Nanobody design against a cyclophilin TM1367-like domain-containing protein

Target sequence: MVETKILIDFEDIGIVECTLSDENNPRTYAAVLSRIPFESRANTWGAEIYFDTPITASIENSKKKVNIGDVAYWPPGKALCLFFGPTLASKGSEPVAASPVNVIGKVTKNIDVLSKVKDGTRLMVRFT

Starting nanobody (both chains numbered sequentially): EVQLVESGGGLVQAGGSLRLSCVASGITVLSSVMAWYRQPPGNERDWVATIKKRGTNYADSVKGRFTVSRDNAKNTLYLQMNSLEPEDTATYYCWDAFRDIWGQGTLVTVSS

A model of the two together, with the target as the first chain:
Amino acid sequence: MVETKILIDFEDIGIVECTLSDENNPRTYAAVLSRIPFESRANTWGAEIYFDTPITASIENSKKKVNIGDVAYWPPGKALCLFFGPTLASKGSEPVAASPVNVIGKVTKNIDVLSKVKDGTRLMVRFT
Amino acid sequence: EVQLVESGGGLVQAGGSLRLSCVASGITVLSSVMAWYRQPPGNERDWVATIKKRGTNYADSVKGRFTVSRDNAKNTLYLQMNSLEPEDTATYYCWDAFRDIWGQGTLVTVSS
Repeated sequence: MVETKILIDFEDIGIVECTLSDENNPRTYAAVLSRIPFESRANTWGAEIYFDTPITASIENSKKKVNIGDVAYWPPGKALCLFFGPTLASKGSEPVAASPVNVIGKVTKNIDVLSKVKDGTRLMVRFT
Repeated sequence: EVQLVESGGGLVQAGGSLRLSCVASGITVLSSVMAWYRQPPGNERDWVATIKKRGTNYADSVKGRFTVSRDNAKNTLYLQMNSLEPEDTATYYCWDAFRDIWGQGTLVTVSS
């Protein structure tokens, strides 16, 4: 297992730290790392933030039911997703993705920042 | 209930244009993430284009030739296909990401 720390800097709101690993989705993990750093804009969907990336990756070892704090790649949207609570697809308190996602890590610091992020918030993904 | 119905497919010569429609019922296309996929004969279903609240994305093979858009008043998703090539021949499907619902497809055949 290889781990890499990254920062997601939400302009004027705060910075979250994520720890990514190759444990579950190694091809997606490598593809994501190959394109850092990049800028994007946030979208919200319940207690999920997602944003466009320059990354292309296919379905790998994907799932719809994820955990709070999960960082995942969503192929149809070419997007990274940060889950911090129930989404509009959830039936209870657990996050559920709109369609299967490749989980590649977790938010490890400042997860509370995500609840303050709004549609259109500018962001930067970078290494520490 | 949610239904997606594609139309506008047909036979077109290489270099031609075609506009596909996907009429939605039971959802509002503006409030969803919608996509077009295509399935070439004898092949797997391939991603073509996605439209989100903010932004669009295209497969490299169609970038610059295809444009995805939506009309909120008609609750309809469109795929404008220009400079068509024989390799664009496929059944085209629209997809609602938030509900994981597919249309039945519309066949596009591009002749040389």

All structures here, and every gain or setback, are computational estimates rather than measurements.

1. Problem: The starting nanobody has no reliable docked position, so its CDR2 residue Thr50 has no known partner. What does Thr50Ile do? Solution: The modelled interface deteriorates. Trading a hydroxyl for more hydrocarbon leaves the placement uncertain, with no contacts to explain the result.

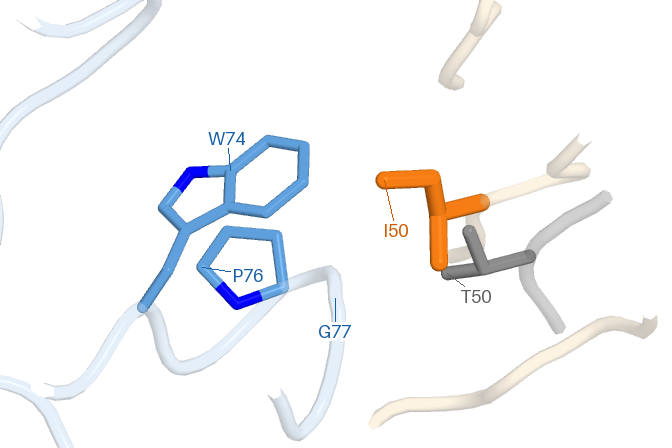
Thr50Ile near target Trp74, Pro76 and Gly77, with the old side chain gray, the new one orange and target residues blue. Here and below, any dashes link polar atoms that lie close in one sampled model; the description keeps to bonds found in a majority of the models.

2. Problem: Neither Trp95 nor Asp100, in the binder's CDR3, has established contacts. How does a variant with Trp95Ser and Asp100Ile fare? Solution: It brings a deterioration in the modelled interface and still no settled pose. An aromatic ring and a negative charge go together, so their effects cannot be separated.

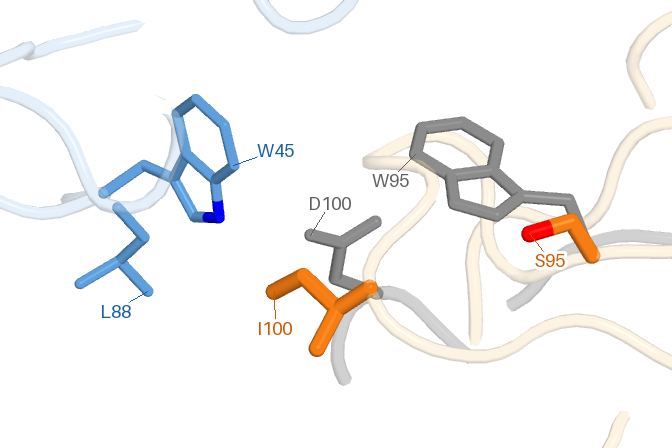
Trp95Ser and Asp100Ile with target Trp45 and Leu88, the old binder laid onto the new pose.

3. Problem: The binder's Arg54, in CDR2, also lacks a defined partner. What follows from Arg54Gly? Solution: The modelled interface deteriorates, and docking remains unresolved. Glycine offers no side chain and loosens the backbone, which may do little to help a loop settle.

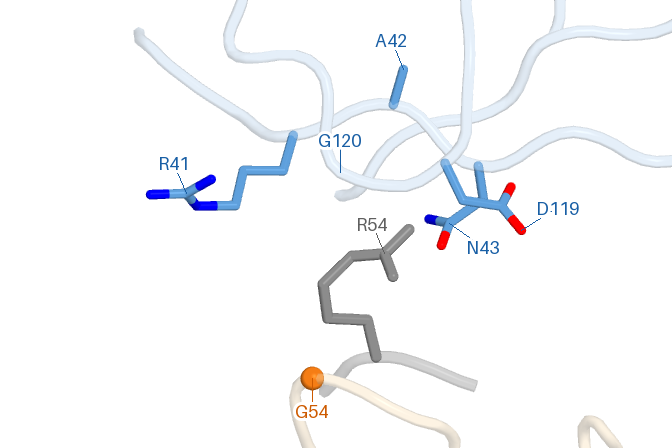
Arg54Gly near target Arg41, Asn43, Asp119 and Gly120.

4. Problem: No contacts can be assigned to the binder's Asn57, further along CDR2. How does Asn57Lys compare with the start? Solution: Under this swap the modelled interface deteriorates. The longer, positive side chain yields no dependable pose, so the cause is unclear.

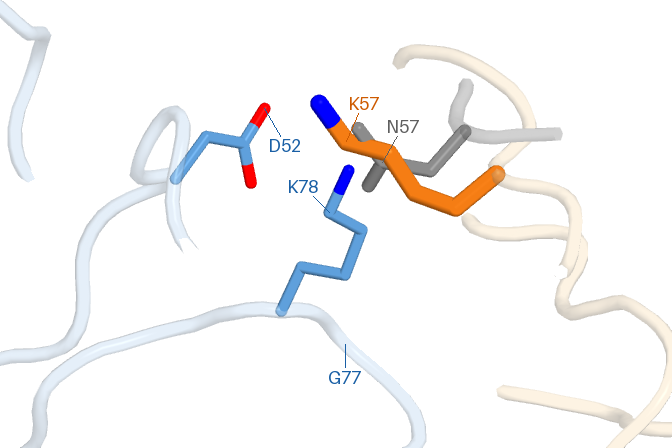
Asn57Lys near target Asp52, Gly77 and Lys78.

5. Problem: Suppose the binder's Arg54, still without a known contact, becomes aromatic. What does Arg54Trp do? Solution: The modelled interface improves greatly, and this variant becomes the current lead. A defined pose emerges, with Trp54 resting against the target's Arg41 and Gly120 while its backbone hydrogen-bonds to Asn43. A broad ring probably suits these strand residues because it can lie along arginine and over the space glycine leaves open. The swap also removes a positive charge that might be unwelcome beside Arg41.

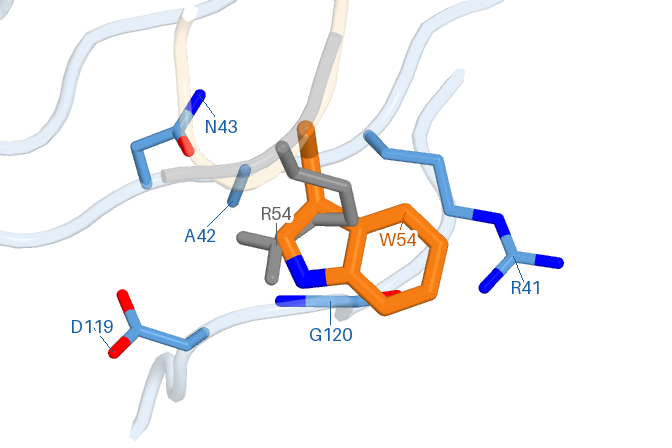
Arg54Trp with target Arg41, Asn43 and Gly120.

6. Problem: In the current lead, Val33 of CDR1 lies against the target's Tyr50 and Trp74. What is the effect of Val33Leu? Solution: The modelled interface deteriorates. Leu33 keeps Trp74 but loses Tyr50. Elsewhere, binder Lys52 reaches target Asn43, binder Phe98 reaches target Trp74 and Ala98, and binder Lys63 moves away from the like-charged target Lys78. In this setting leucine may shift the fit, though these mostly helpful-looking changes do not explain the decline.

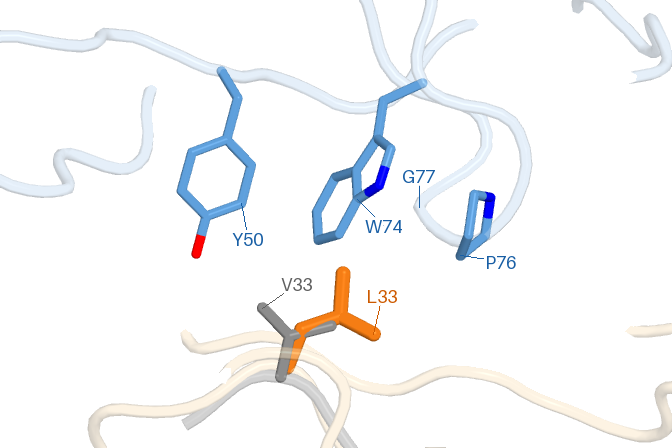
Val33Leu with target Tyr50 and Trp74.

7. Problem: The binder's Trp54 touches target Arg41 and Gly120, with a backbone bond to Asn43. What happens with the smaller ring of Trp54His? Solution: A deterioration of the modelled interface follows. Yet His54 keeps those contacts, packs against target Asn43 and Asp119, and hydrogen-bonds to the Gly120 backbone, while binder Lys63 again leaves target Lys78. The contacts alone do not account for this; tryptophan's larger nonpolar face may matter more than extra partners.

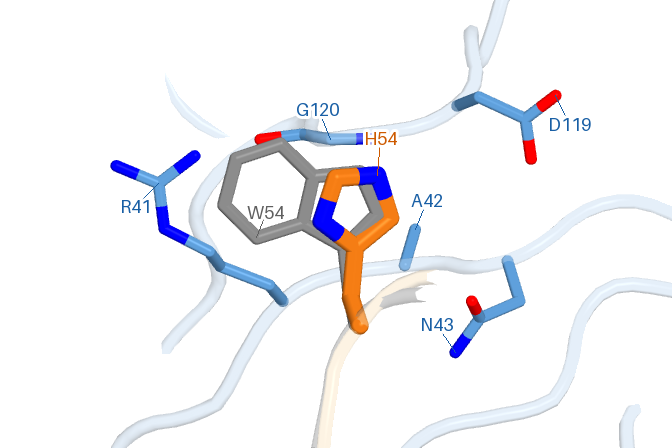
Trp54His with target Arg41, Asn43, Asp119 and Gly120.

8. Problem: The binder's Thr50 touches target Pro76 and hydrogen-bonds to its backbone, while Phe98 in CDR3 leans on target Trp45 and Tyr50. How do Thr50Val and Phe98Tyr fare together? Solution: The modelled interface deteriorates sharply, and the pose becomes uncertain. Valine has threonine's shape without the hydroxyl that can bond to Pro76, a plausible cause, but tyrosine's added hydroxyl could also be responsible.

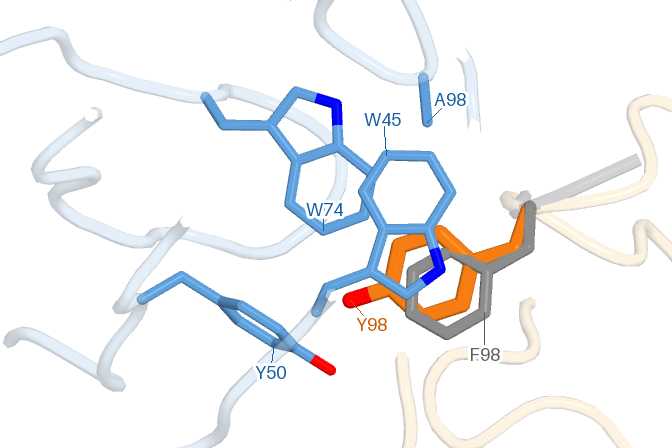
Phe98Tyr with target Trp45, Tyr50, Trp74 and Ala98, the variant laid onto the earlier pose.

9. Problem: The binder's Asn57 hydrogen-bonds to target Asp52 and rests on Lys78. What comes of Asn57Leu? Solution: The modelled interface suffers a large deterioration, with no reliable docking left. Leucine cannot make that bond, but the loss need not be the whole explanation: its bulky, forked end may fit poorly between these charged residues.

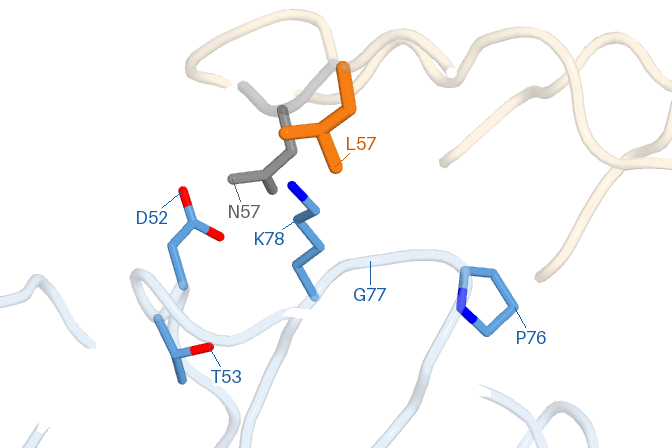
Asn57Leu near target Asp52, Gly77 and Lys78.

10. Problem: The binder's Val33 contacts the rings of target Tyr50 and Trp74. What does one extra carbon, in Val33Ile, do? Solution: The modelled interface deteriorates steeply, and the nanobody no longer has a clear placement. Both side chains are hydrophobic, so shape is the likely issue. Isoleucine adds bulk while staying branched next to the backbone, which may leave it little freedom to fit the rings.

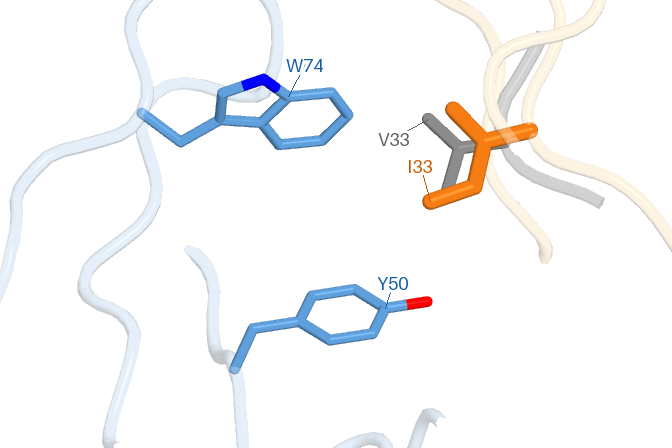
Val33Ile near target Tyr50 and Trp74.

11. Problem: Lys52, in the binder's CDR2, touches target Tyr50 and Asp52, forms a salt bridge with that aspartate and hydrogen-bonds to the Gly77 backbone. What results from Lys52Trp? Solution: The modelled interface deteriorates severely and loses its defined pose. A slender chain with a positive tip can serve a carboxylate and a backbone carbonyl at once, which a rigid, neutral ring probably cannot.

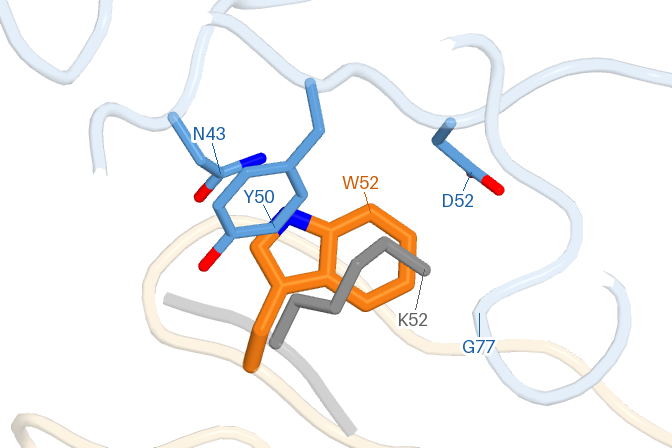
Lys52Trp with target Asn43, Tyr50, Asp52 and Gly77, the variant laid onto the earlier pose.

12. Problem: The binder's Val29, in CDR1, makes no lasting target contact, while Phe98 touches target Trp45 and Tyr50. What do Val29Gly and Phe98Asp do together? Solution: The modelled interface improves substantially, making this the current lead. Gly29 likewise has no steady partner, but Asp98 hydrogen-bonds to target Trp45 and touches both it and the loop residue Leu88. Binder Asn57 reaches target Gly77, and target Lys78 gains a backbone bond from binder Tyr58 and a salt bridge from binder Asp60. Some packing goes: binder Val33, Lys52 and Ala97 lose it with target Tyr50, Asp52 and Trp74, respectively. Aspartate may suit the ring NH of Trp45, and glycine may relax CDR1, but neither swap can be credited alone.

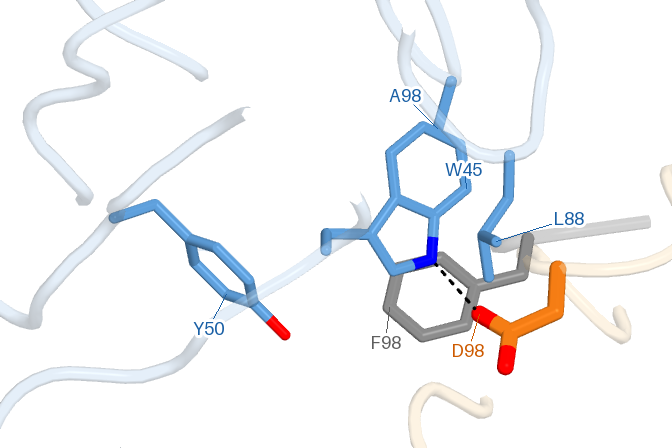
Phe98Asp with target Trp45, Tyr50, Leu88 and Ala98.

13. Problem: The binder's Val33 now touches only target Trp74, and Asn57 bonds to target Asp52 while lying against Gly77 and Lys78. How does Val33Leu with Asn57Val fare? Solution: With this pair the modelled interface improves, and both swaps enter the current lead. Leu33 spans target Trp45, Tyr50 and Trp74. Val57 gives up the hydrogen bond but keeps Gly77 and Lys78. Binder Lys52 gains packing on target Gly77, while Asp98 stops packing on target Trp45 but stays bonded to it. Leucine, unhelpful earlier, may now use room vacated by Phe98, although compact Val57 could also supply the gain.

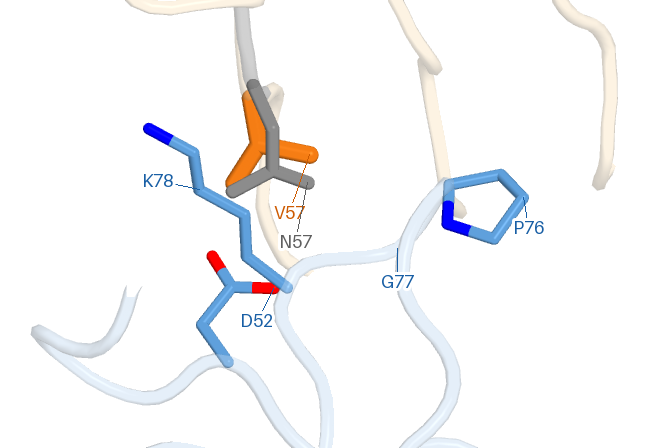
Asn57Val with target Asp52, Pro76, Gly77 and Lys78.

14. Problem: The binder's Asp98 hydrogen-bonds to target Trp45 and touches Leu88. What does reversing its charge with Asp98Arg do? Solution: The modelled interface deteriorates heavily. Arg98 lies against target Trp45 and Tyr50 and bonds to Tyr50, abandoning Leu88 and the Trp45 bond. Binder Leu33 loses target Trp45, and binder Tyr58 loses its bond to target Lys78. Binder Trp95 slides from target Ala98 to Ser99, while Thr50 and Lys52 pick up target Gly77 and Asn43, respectively. Arginine's side chain cannot accept a hydrogen bond from tryptophan, and its length probably disturbs its neighbors.

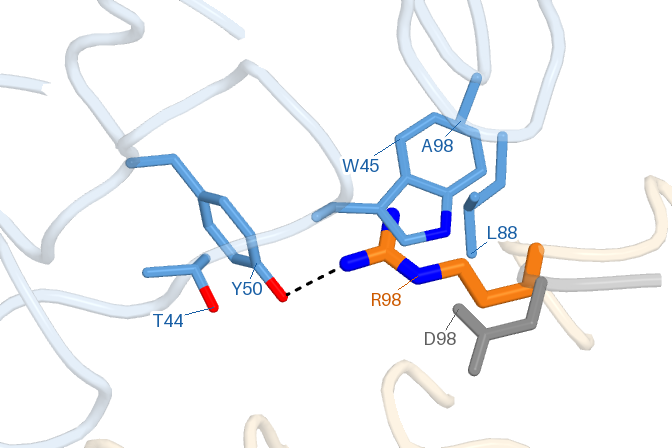
Asp98Arg with target Trp45, Tyr50 and Leu88.

15. Problem: The binder's Leu33 touches target Trp45, Tyr50 and Trp74, and Tyr58 in CDR2 makes a backbone bond to target Lys78. What about Leu33Ala with Tyr58Leu? Solution: Here the modelled interface deteriorates a great deal. Ala33 only grazes Tyr50 and Trp74, and Leu58 scarcely reaches Lys78. That lysine loses its salt bridge with binder Asp60 and has binder Lys63 nearby again. Binder Lys52 stops packing on target Gly77, and Trp95 trades target Ala98 for Pro76 and Ser99. Alanine likely underfills the aromatic patch, while leucine may unsettle the backbone at 58; their shares are unknown.

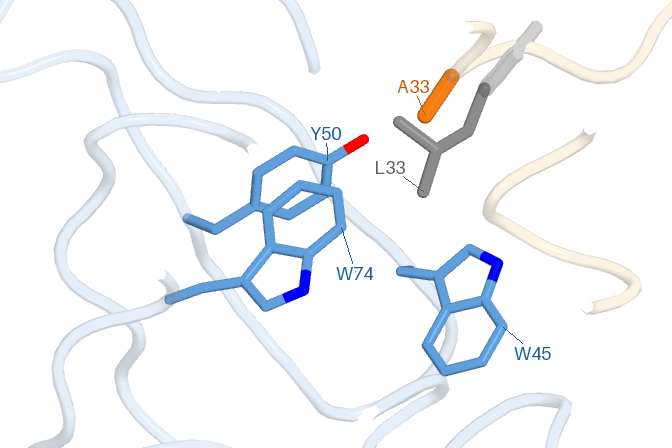
Leu33Ala with target Trp45, Tyr50 and Trp74.

16. Problem: The binder's Val57 rests on target Gly77 and Lys78, and Asp98 bonds to target Trp45 and touches Leu88. What do Val57Asn and Asp98Arg give together? Solution: The result is a large deterioration in the modelled interface. Asn57 keeps both contacts and restores the bond to target Asp52, but Arg98 holds only Leu88. Binder Lys52 loses its packing on target Gly77, and binder Lys63 approaches target Lys78. Since Asp98Arg alone is also very damaging, it is the likelier cause, and the restored bond does not make up for it.

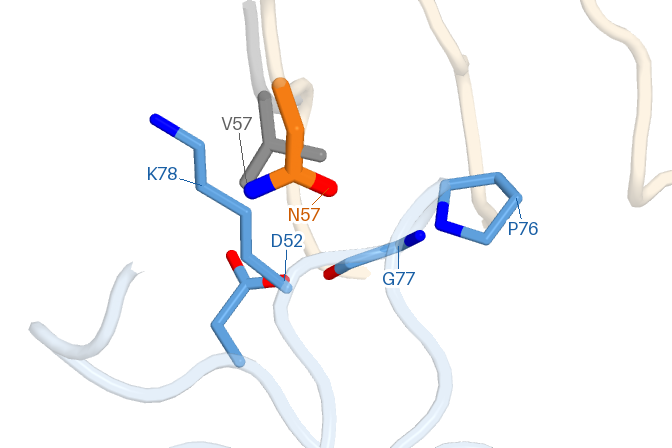
Val57Asn with target Asp52, Pro76, Gly77 and Lys78.

The best design overall is variant 13, carrying Val29Gly, Val33Leu, Arg54Trp, Asn57Val and Phe98Asp. Its interface is predicted with confidence and is far better than the start's.

Final sequence: EVQLVESGGGLVQAGGSLRLSCVASGITGLSSLMAWYRQPPGNERDWVATIKKWGTVYADSVKGRFTVSRDNAKNTLYLQMNSLEPEDTATYYCWDADRDIWGQGTLVTVSS

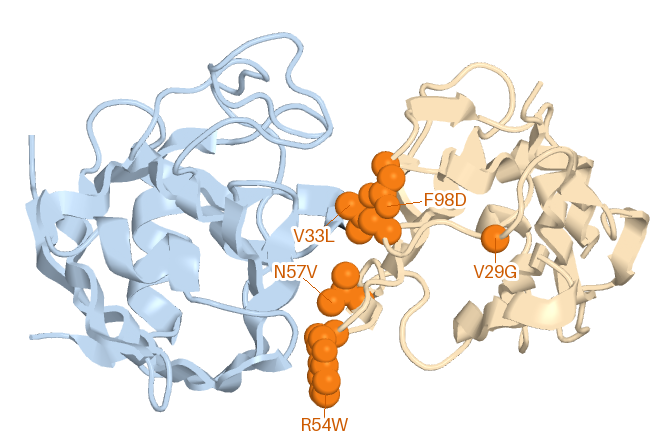
The final complex, with the target pale blue, the binder pale orange and side chains that differ from the start as orange spheres.

What does this target want from a binder? The predictions favor a broad aromatic ring at binder position 54, against target Arg41, Asp119 and Gly120. They favor leucine at 33 on the target's Trp45, Tyr50 and Trp74, at least alongside compact Val57 and Asp98, a short hydrogen-bond acceptor for Trp45. Binder Trp95 adds packing on target Trp74 and Ala98.

The favored design also matches charges: binder Lys52 with target Asp52, Lys53 with Asp119, and framework Asp60 with Lys78. Binder Trp47, Thr50 and Lys52 hydrogen-bond to the backbone of the target's helical Pro76 and Gly77, and the Tyr58 backbone bonds to target Lys78.

The predictions disfavor tryptophan at binder position 52, glycine or histidine at 54, leucine or lysine at 57, isoleucine at 33 or 50, and arginine at 98. Shrinking positions 33 and 58 together is also costly. More contacts need not give a better modelled interface, and a swap's value can depend on its neighbors.